# Reworking a three-helix minibinder, one mutant at a time

The target is a PD(D/E)XK endonuclease domain-containing protein from Bacteria.

Target sequence: MKLDGQIVGNAGLYFTCYQLSLLGWNVMPTARNARGIDVVAYSGDGKKYIGVQVKALSKRAPVPLGKTLDKVMGDFWVIVNKVSIDPTAFILTPDKVRQLAHRGEKEGRVSFWLQPNAYDVDEFRGAWSRIGRGDSGS

Starting binder sequence: SFFFRIIRELFSAGNPEEAKELFELAEKYNKAMREFKKDPGSPELLKKLEELAQKVSKAFSKLFRKAEKKKKKK

The two are predicted to dock like this:
């Protein structure tokens, strides 16, 4: 039941690409090679492109955001928890992630987290419609 | 938006043939994804998706590195 972090990340990435594909998007998995963007999605007519950061978790857990919020990027942010059991996605924007981030401090070191109680709510759960569709006009 | 900037950087950094290669690979990946949706138990389609994802990511990374390099030159 304990999965390697790379496998967890890959599972979340594939899940996200599949869900975006169901909404008519063409996808480019970039595997964190573009300023932390994991997926670029583009519309069928090629005129709309979005960047998505994906954070995959094996269970319902806090999402580490790092020492600053500078790495919170993209047009949309997708959290996929329980990737090996019951993958559940939460769709946010970078602005909302920064707004909800919890600042922690331990031994003088600052870290930011997105806590489960902040992201695991009805507003974000399964909210793929927030991203829109790739196979119709906006 | 962040999205619009990424696209502009990709087009300005690469030559037309590199951008064409990337989108041709992406098209193949998305075709395979549509086939996978019809037959999600297929080991052949899953392997094809994994191989194409690597090719797309590699092609994207090449163009993105050129865009970052071009941005640092003034």
């Amino acid at each position: 039941m304990k999965l390697d972090g790379q496998i967890v990340g890959n599972a979340g990435l594939y899940f996200t690409c599949y869900q975006l594909s169901l909404l008519g998007w063409n996808v480019m998995p970039t595997a964190r090679n573009a300023r932390g963007i994991d997926v670029v999605a583009y519309s069928g007519d090629g005129k709309k492109y979005i960047g998505v950061q994906v954070k995959a978790l094996s269970k319902r857990a806090p999402v580490p955001l790092g020492k600053t919020l500078d790495k919170v990027m993209g047009d949309f942010w997708v959290i996929v928890n329980k990737v090996s059991i019951d993958p559940t996605a939460f769709i946010l924007t970078p602005d909302k992630v920064r707004q909800l981030a919890h600042r922690g401090e331990k031994e003088g070191r600052v870290s930011f987290w997105l806590q489960p109680n902040a992201y695991d709510v009805d507003e974000f759960r399964g909210a793929w419609s927030r991203i829109g569709r790739g196979d119709s006009g906006s | 938006s962040f999205f619009f900037r990424i696209i502009r950087e990709l087009f300005s950094a690469g030559n037309p043939e590199e951008a064409k290669e990337l989108f041709e690979l992406a098209e193949k990946y998305n075709k395979a994804m549509r086939e996978f949706k019809k037959d999600p138990g297929s080991p052949e389609l899953l392997k094809k998706l994994e191989e194409l994802a690597q090719k797309v990511s590699k092609a994207f990374s090449k163009l993105f590195r050129k865009a970052e390099k071009k941005k640092k030159k003034k």

Every structure and every binding outcome below is computed, not measured in a lab.

## 1. Y29F

With Y29F, the binder is predicted to bind the target about as well as the baseline, which stays as it was. Residue 29 sits on the binder's helix 2, where Y29 lies against V27 and P29 of the target. F29 keeps both contacts. The swap removes only a hydroxyl, so the aromatic ring probably does most of the work here.

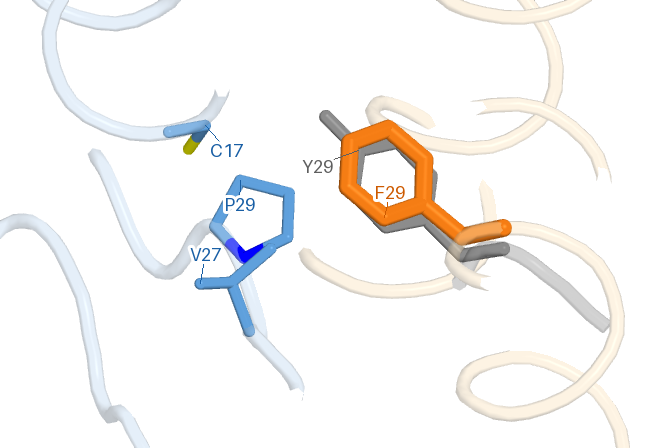
Close-up of Y29F, with the old side chain in gray, the new one in orange and target residues C17, V27 and P29 in blue. Dashes in these pictures mark polar contacts in a single prediction; a bond that most other predictions lack is treated as absent in the text.

## 2. F60E

It is F60E that is being evaluated, and the resulting binder is predicted to be far looser than the baseline, which is kept. F60, on the binder's helix 3, nestles against T30, A34 and V40 of the target. The model cannot place E60 with any confidence, so its contacts are unknown. A likely reason for the drop is that a charged carboxylate is a poor replacement for a greasy ring in this mostly nonpolar spot.

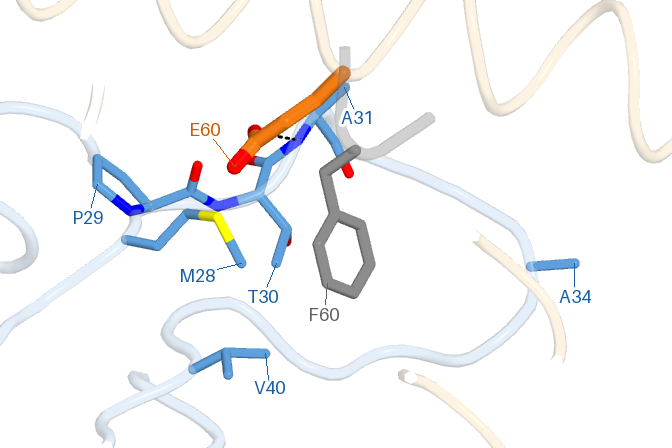
Close-up of F60E, with target residues M28, P29, T30, A31, A34 and V40.

## 3. K74Q

With K74Q in place, predicted binding is about the same as for the baseline, which does not change. Residue 74 is the last in the binder, in a loop, and neither K74 nor Q74 holds a steady contact with the target. Elsewhere, the binder's V56 picks up a contact with the target's P29, with no clear effect. A swap this far from the target probably has little to act on.

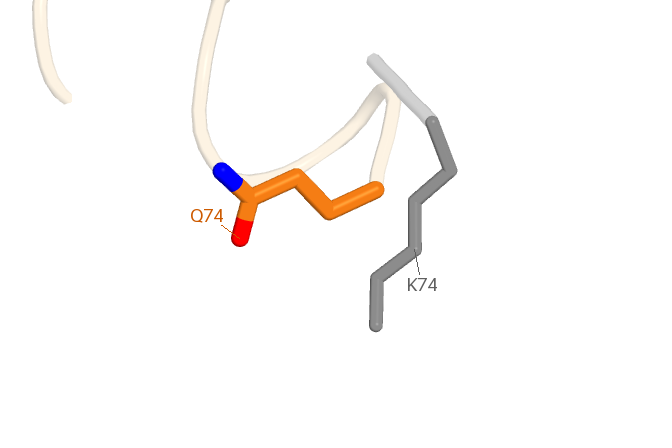
Close-up of K74Q, where no target residue is near enough to be drawn.

## 4. F4N/I6F/A32V

In this binder, F4N/I6F/A32V boosts predicted binding, and the mutant becomes the new baseline. On helix 1, F4 and I6 have no steady contact with the target. N4 forms a side-chain hydrogen bond to the backbone of the target's Y49, and F6 rests on the target's A34 and R35. On helix 2, position 32 makes no steady contact before or after. The new contacts on helix 1 may explain the gain, but the three swaps come together and can't be credited separately.

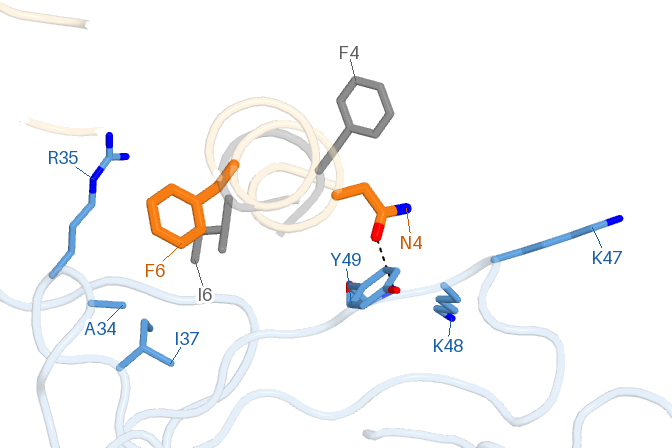
Close-up of F4N and I6F, with target residues A34, R35, I37, K47, K48 and Y49.

## 5. K37M

With K37M, the binder is predicted to bind the target more avidly, and it becomes the baseline. K37, on helix 2, lies along Y18, S21 and L22 of the target and hydrogen-bonds to both the side chain and the backbone of S21. M37 gives up those hydrogen bonds but still covers all three residues. The likely reason is that an uncharged, flexible side chain suits a surface lined by Y18 and L22 better than a charged one.

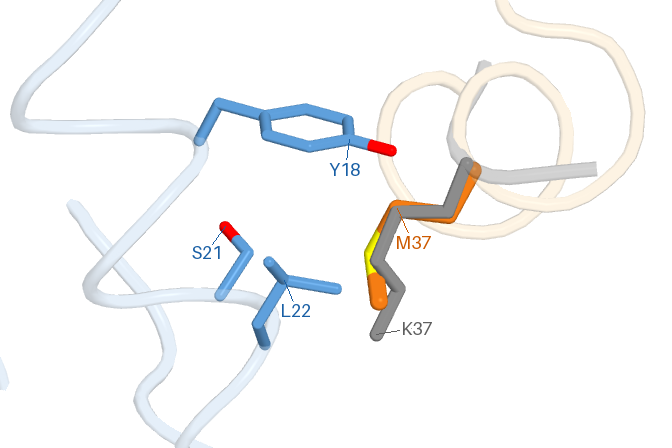
Close-up of K37M, with target residues Y18, S21 and L22.

## 6. N30D

It is N30D that is being evaluated, and the resulting binder is predicted to be far looser than the baseline, which stays. N30, on helix 2, touches the target's N26, and its side chain hydrogen-bonds to the backbone of V27. D30 is almost the same size, yet the model gives it no dependable position. The new negative charge is the probable culprit, since it replaces a neutral amide that was well matched to this spot.

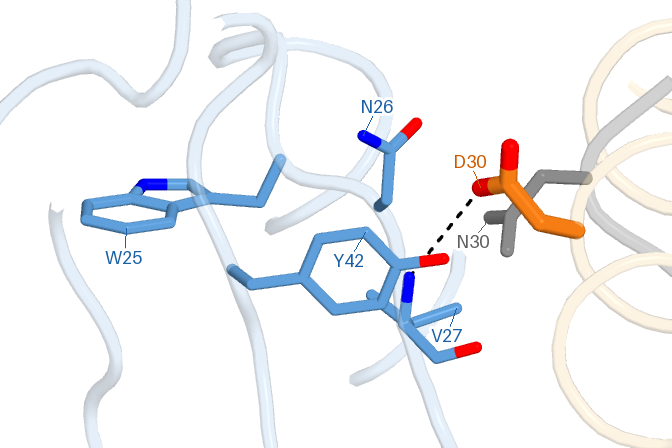
Close-up of N30D, with target residues W25, N26, V27 and Y42.

## 7. F3L/R8T/N30L

With F3L/R8T/N30L in place, predicted binding is far weaker than for the baseline, which is kept. On helix 1, F3 fills a patch made by the target's I37, I50 and G51, while R8 lies on K47 and hydrogen-bonds to the backbone of G46 and K47. On helix 2, N30 has its hydrogen bond to the backbone of V27. None of the three replacements is placed reliably. L30 cannot form a side-chain hydrogen bond, which may contribute, but the swaps are not tested apart.

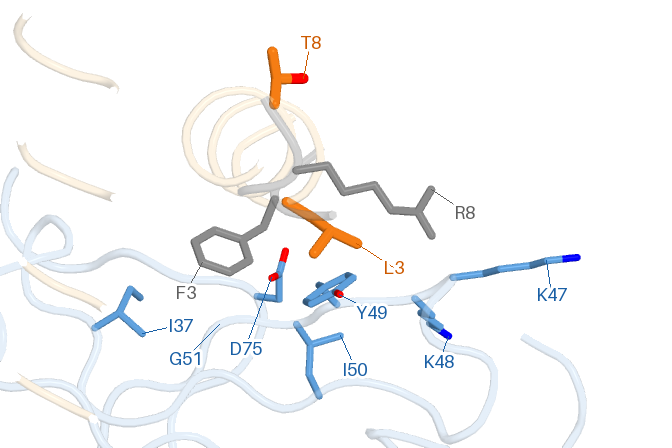
Close-up of F3L and R8T, with target residues I37, K47, K48, Y49, I50, G51 and D75.

## 8. R8Y/A26W/M37V/L46K

In this binder, R8Y/A26W/M37V/L46K greatly reduces predicted binding, so the baseline stands. On helix 1, Y8 loses R8's contacts with the target's G46 and K47. On helix 2, W26 still touches M28 and adds a hydrogen bond to the backbone of P29, while V37 keeps Y18 and L22 but loses S21. On helix 3, K46 only grazes Y14, which L46 had covered. N4 and I7 also lose their contacts with Y49. One possibility is that the bulky W26 pushes the helices out of place, though no single swap can be blamed.

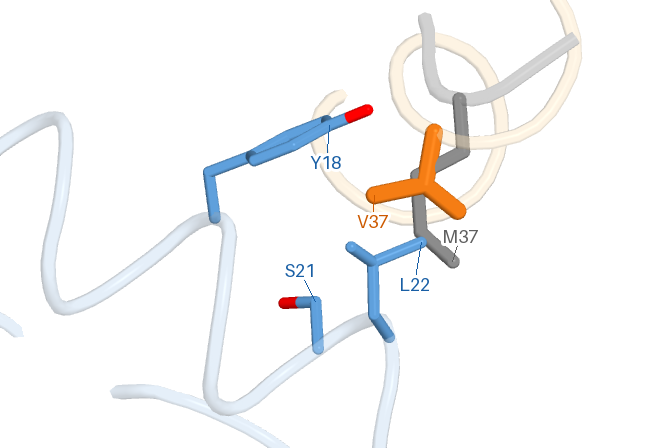
Close-up of M37V, with target residues Y18, S21 and L22.

## 9. L22R/E27D/F64L

With L22R/E27D/F64L, the binder is predicted to bind the target far less avidly, and the baseline is unchanged. On helix 2, L22 covers the target's M28, but R22 finds no steady partner; residue 27 merely brushes Y42 either way. On helix 3, F64 spans N33, A34 and R35, while L64 keeps only A34. The binder's F23 also loses M28 and Y49. Trading a greasy side chain for a charged one at position 22 is a plausible cause, but not an isolated one.

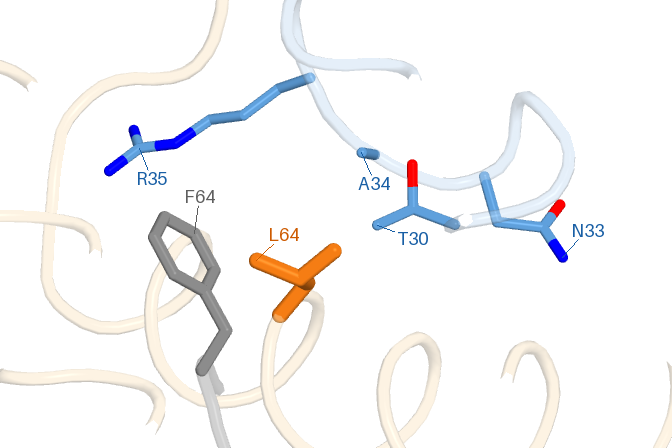
Close-up of F64L, with target residues T30, N33, A34 and R35.

## 10. Y29L

It is Y29L that is being evaluated, and the resulting binder is predicted to be looser than the baseline, which remains in place. Y29, on helix 2, touches the target's V27 and P29; L29 keeps only P29. The binder's M33 also loses C17 and Y18. Since F29 did about as well as Y29, the missing aromatic ring is the likeliest explanation.

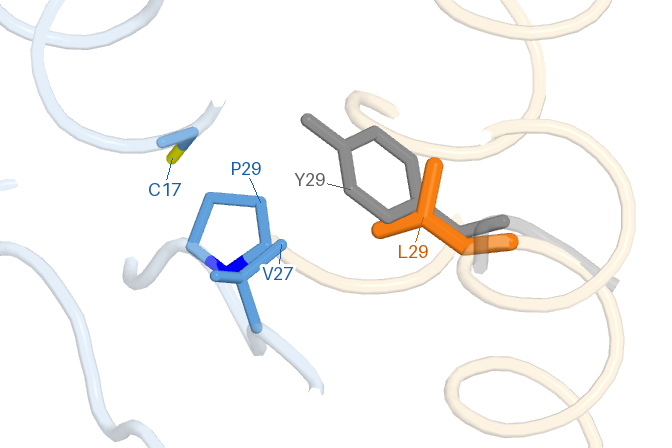
Close-up of Y29L, with target residues C17, V27 and P29.

## 11. M33L

With M33L in place, predicted binding is weaker than for the baseline, which is retained. M33, on helix 2, sits against C17, Y18 and S21 of the target. L33 makes only marginal contact with C17, S21 and V27. Leucine is just as greasy but shorter, so reach is probably what it lacks.

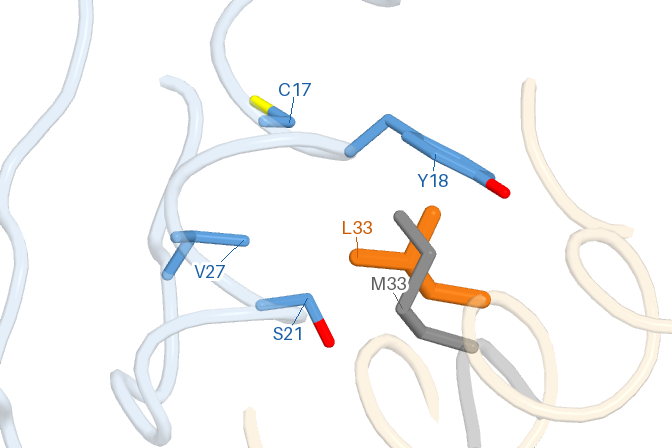
Close-up of M33L, with target residues C17, Y18, S21 and V27.

## 12. A26G

In this binder, A26G greatly reduces predicted binding, and the baseline carries on. A26, on helix 2, rests on the target's M28, while G26 has only faint contact with M28 and Y42. Contacts on helix 3 thin out too, at F60, S61 and F64. Glycine removes a methyl group and tends to loosen helices, which may be why so small a swap costs so much.

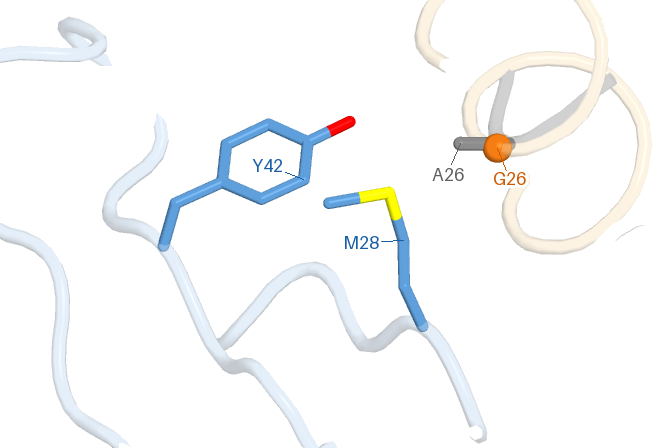
Close-up of A26G, with target residues M28 and Y42.

## 13. N4S/F60Y/S61N/F64A

With N4S/F60Y/S61N/F64A, the binder is predicted to bind about as well as the baseline, which stays. On helix 1, S4 loses N4's contacts with the target's K48 and Y49. On helix 3, Y60 keeps T30 and V40 but leaves M28 and A34, N61 gives up a hydrogen bond to N33, and A64 touches nothing steadily. The contacts alone would suggest a loss, so they don't explain this result; gains and losses may be cancelling out.

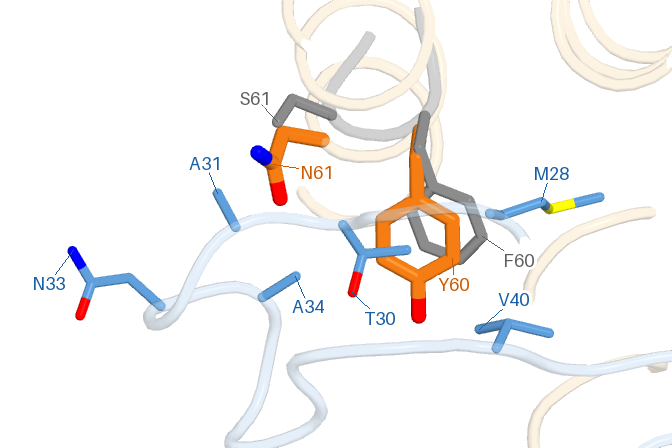
Close-up of F60Y and S61N, with target residues M28, T30, A31, N33, A34 and V40.

## 14. F2E/I7M/R8H/A19V

It is F2E/I7M/R8H/A19V that is being evaluated, and the resulting binder is predicted to be tighter than the baseline, whose place it takes. On helix 1, M7 keeps the target's Y49 and adds V40. H8 holds on to K47, including a side-chain hydrogen bond to its backbone, and gains Y49, though it drops the bond to G46. Positions 2 and 19 have no steady contact before or after. The broader contact with Y49 may help, but the swaps share the credit.

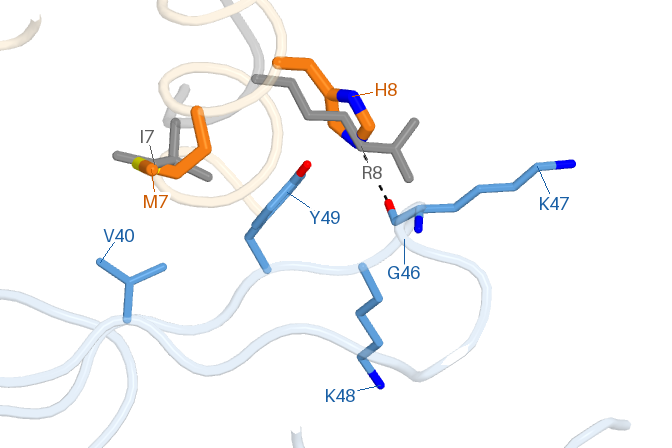
Close-up of R8H and I7M, with target residues V40, G46, K47, K48 and Y49.

## 15. F3W/F11Y/A53D/F60Q

With F3W/F11Y/A53D/F60Q in place, predicted binding is far weaker than for the baseline, which is kept. On helix 1, W3 gains the target's D75 but loses V40 and Y49, and Y11 still covers Y49. On helix 3, D53 keeps P29 and adds a hydrogen bond to Y14, while Q60 retains only T30 of F60's three contacts. Putting a polar side chain at position 60 is a reasonable suspect, though the mutant doesn't isolate it.

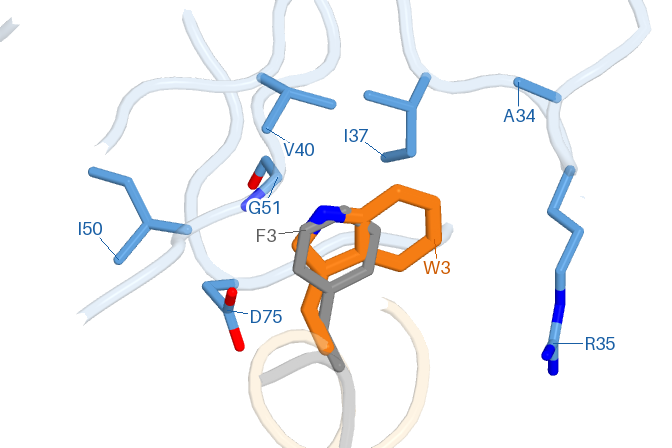
Close-up of F3W, with target residues A34, R35, I37, V40, I50, G51 and D75.

## 16. R34M/E50R/V56A

In this binder, R34M/E50R/V56A greatly reduces predicted binding, so the baseline stays. On helix 2, residue 34 has little or no contact either way. On helix 3, R50 only skims the target's Y14, which E50 had covered, and A56 loses M28 and barely reaches P29. The smaller side chain at 56 probably leaves a gap, but its share of the loss is unknown.

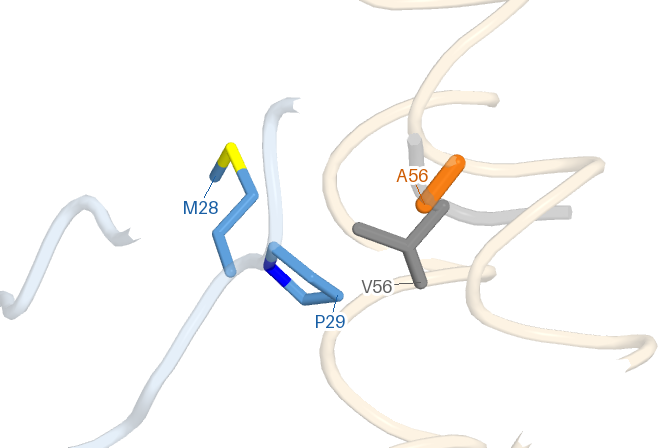
Close-up of V56A, with target residues M28 and P29.

## The final design

The best design overall is the mutant from section 14, which also carries the swaps from sections 4 and 5. It is predicted to bind far better than the starting binder.

Final binder sequence: SEFNRFMHELFSAGNPEEVKELFELAEKYNKVMREFMKDPGSPELLKKLEELAQKVSKAFSKLFRKAEKKKKKK

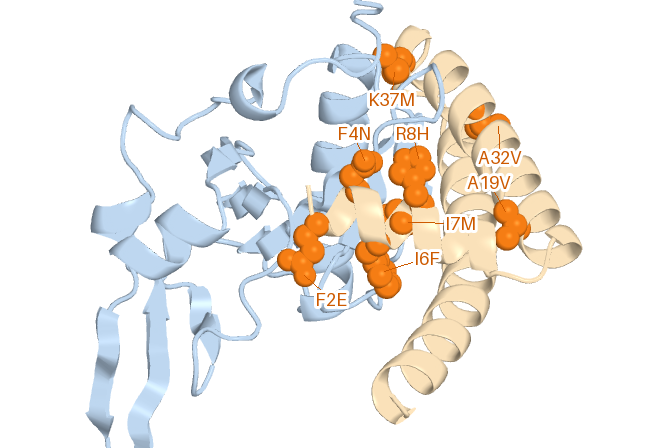
The whole final complex, with the target in pale blue, the binder in pale orange and the side chains that differ from the start as orange spheres.

## What this target wants from a binder

The predictions favor a mostly greasy helix 2, with one precise polar contact. Position 29 wants an aromatic ring: F matches Y, while L falls short. Position 33 favors M over the shorter L, and position 37 favors M over K, against the target's Y18 and L22. Position 26 needs at least alanine's methyl group; whether W could work there is unclear. N30 is the polar exception, facing the target's N26 and V27, and an acidic D in its place is heavily penalized.

On helix 3, position 60 favors an aromatic side chain near T30, A34 and V40. E is strongly disfavored, Q appears only in a much weaker group, and Y is tolerated in a group that breaks even. F64 looks less critical, since A64 appears in that same break-even group.

On helix 1, F3, M7, H8 and F11 gather around the target's strand residues, Y49 above all. The evidence here is softer, because every swap was tested in company. N4's hydrogen bond appears in a group that gains, yet S4 appears in one that loses nothing.

What to avoid, then, is charge at positions 30 and 60, and trimming side chains at 26, 29 and 33. Charge at 22 and a smaller side chain at 56 are also suspect, but each was seen only alongside other swaps.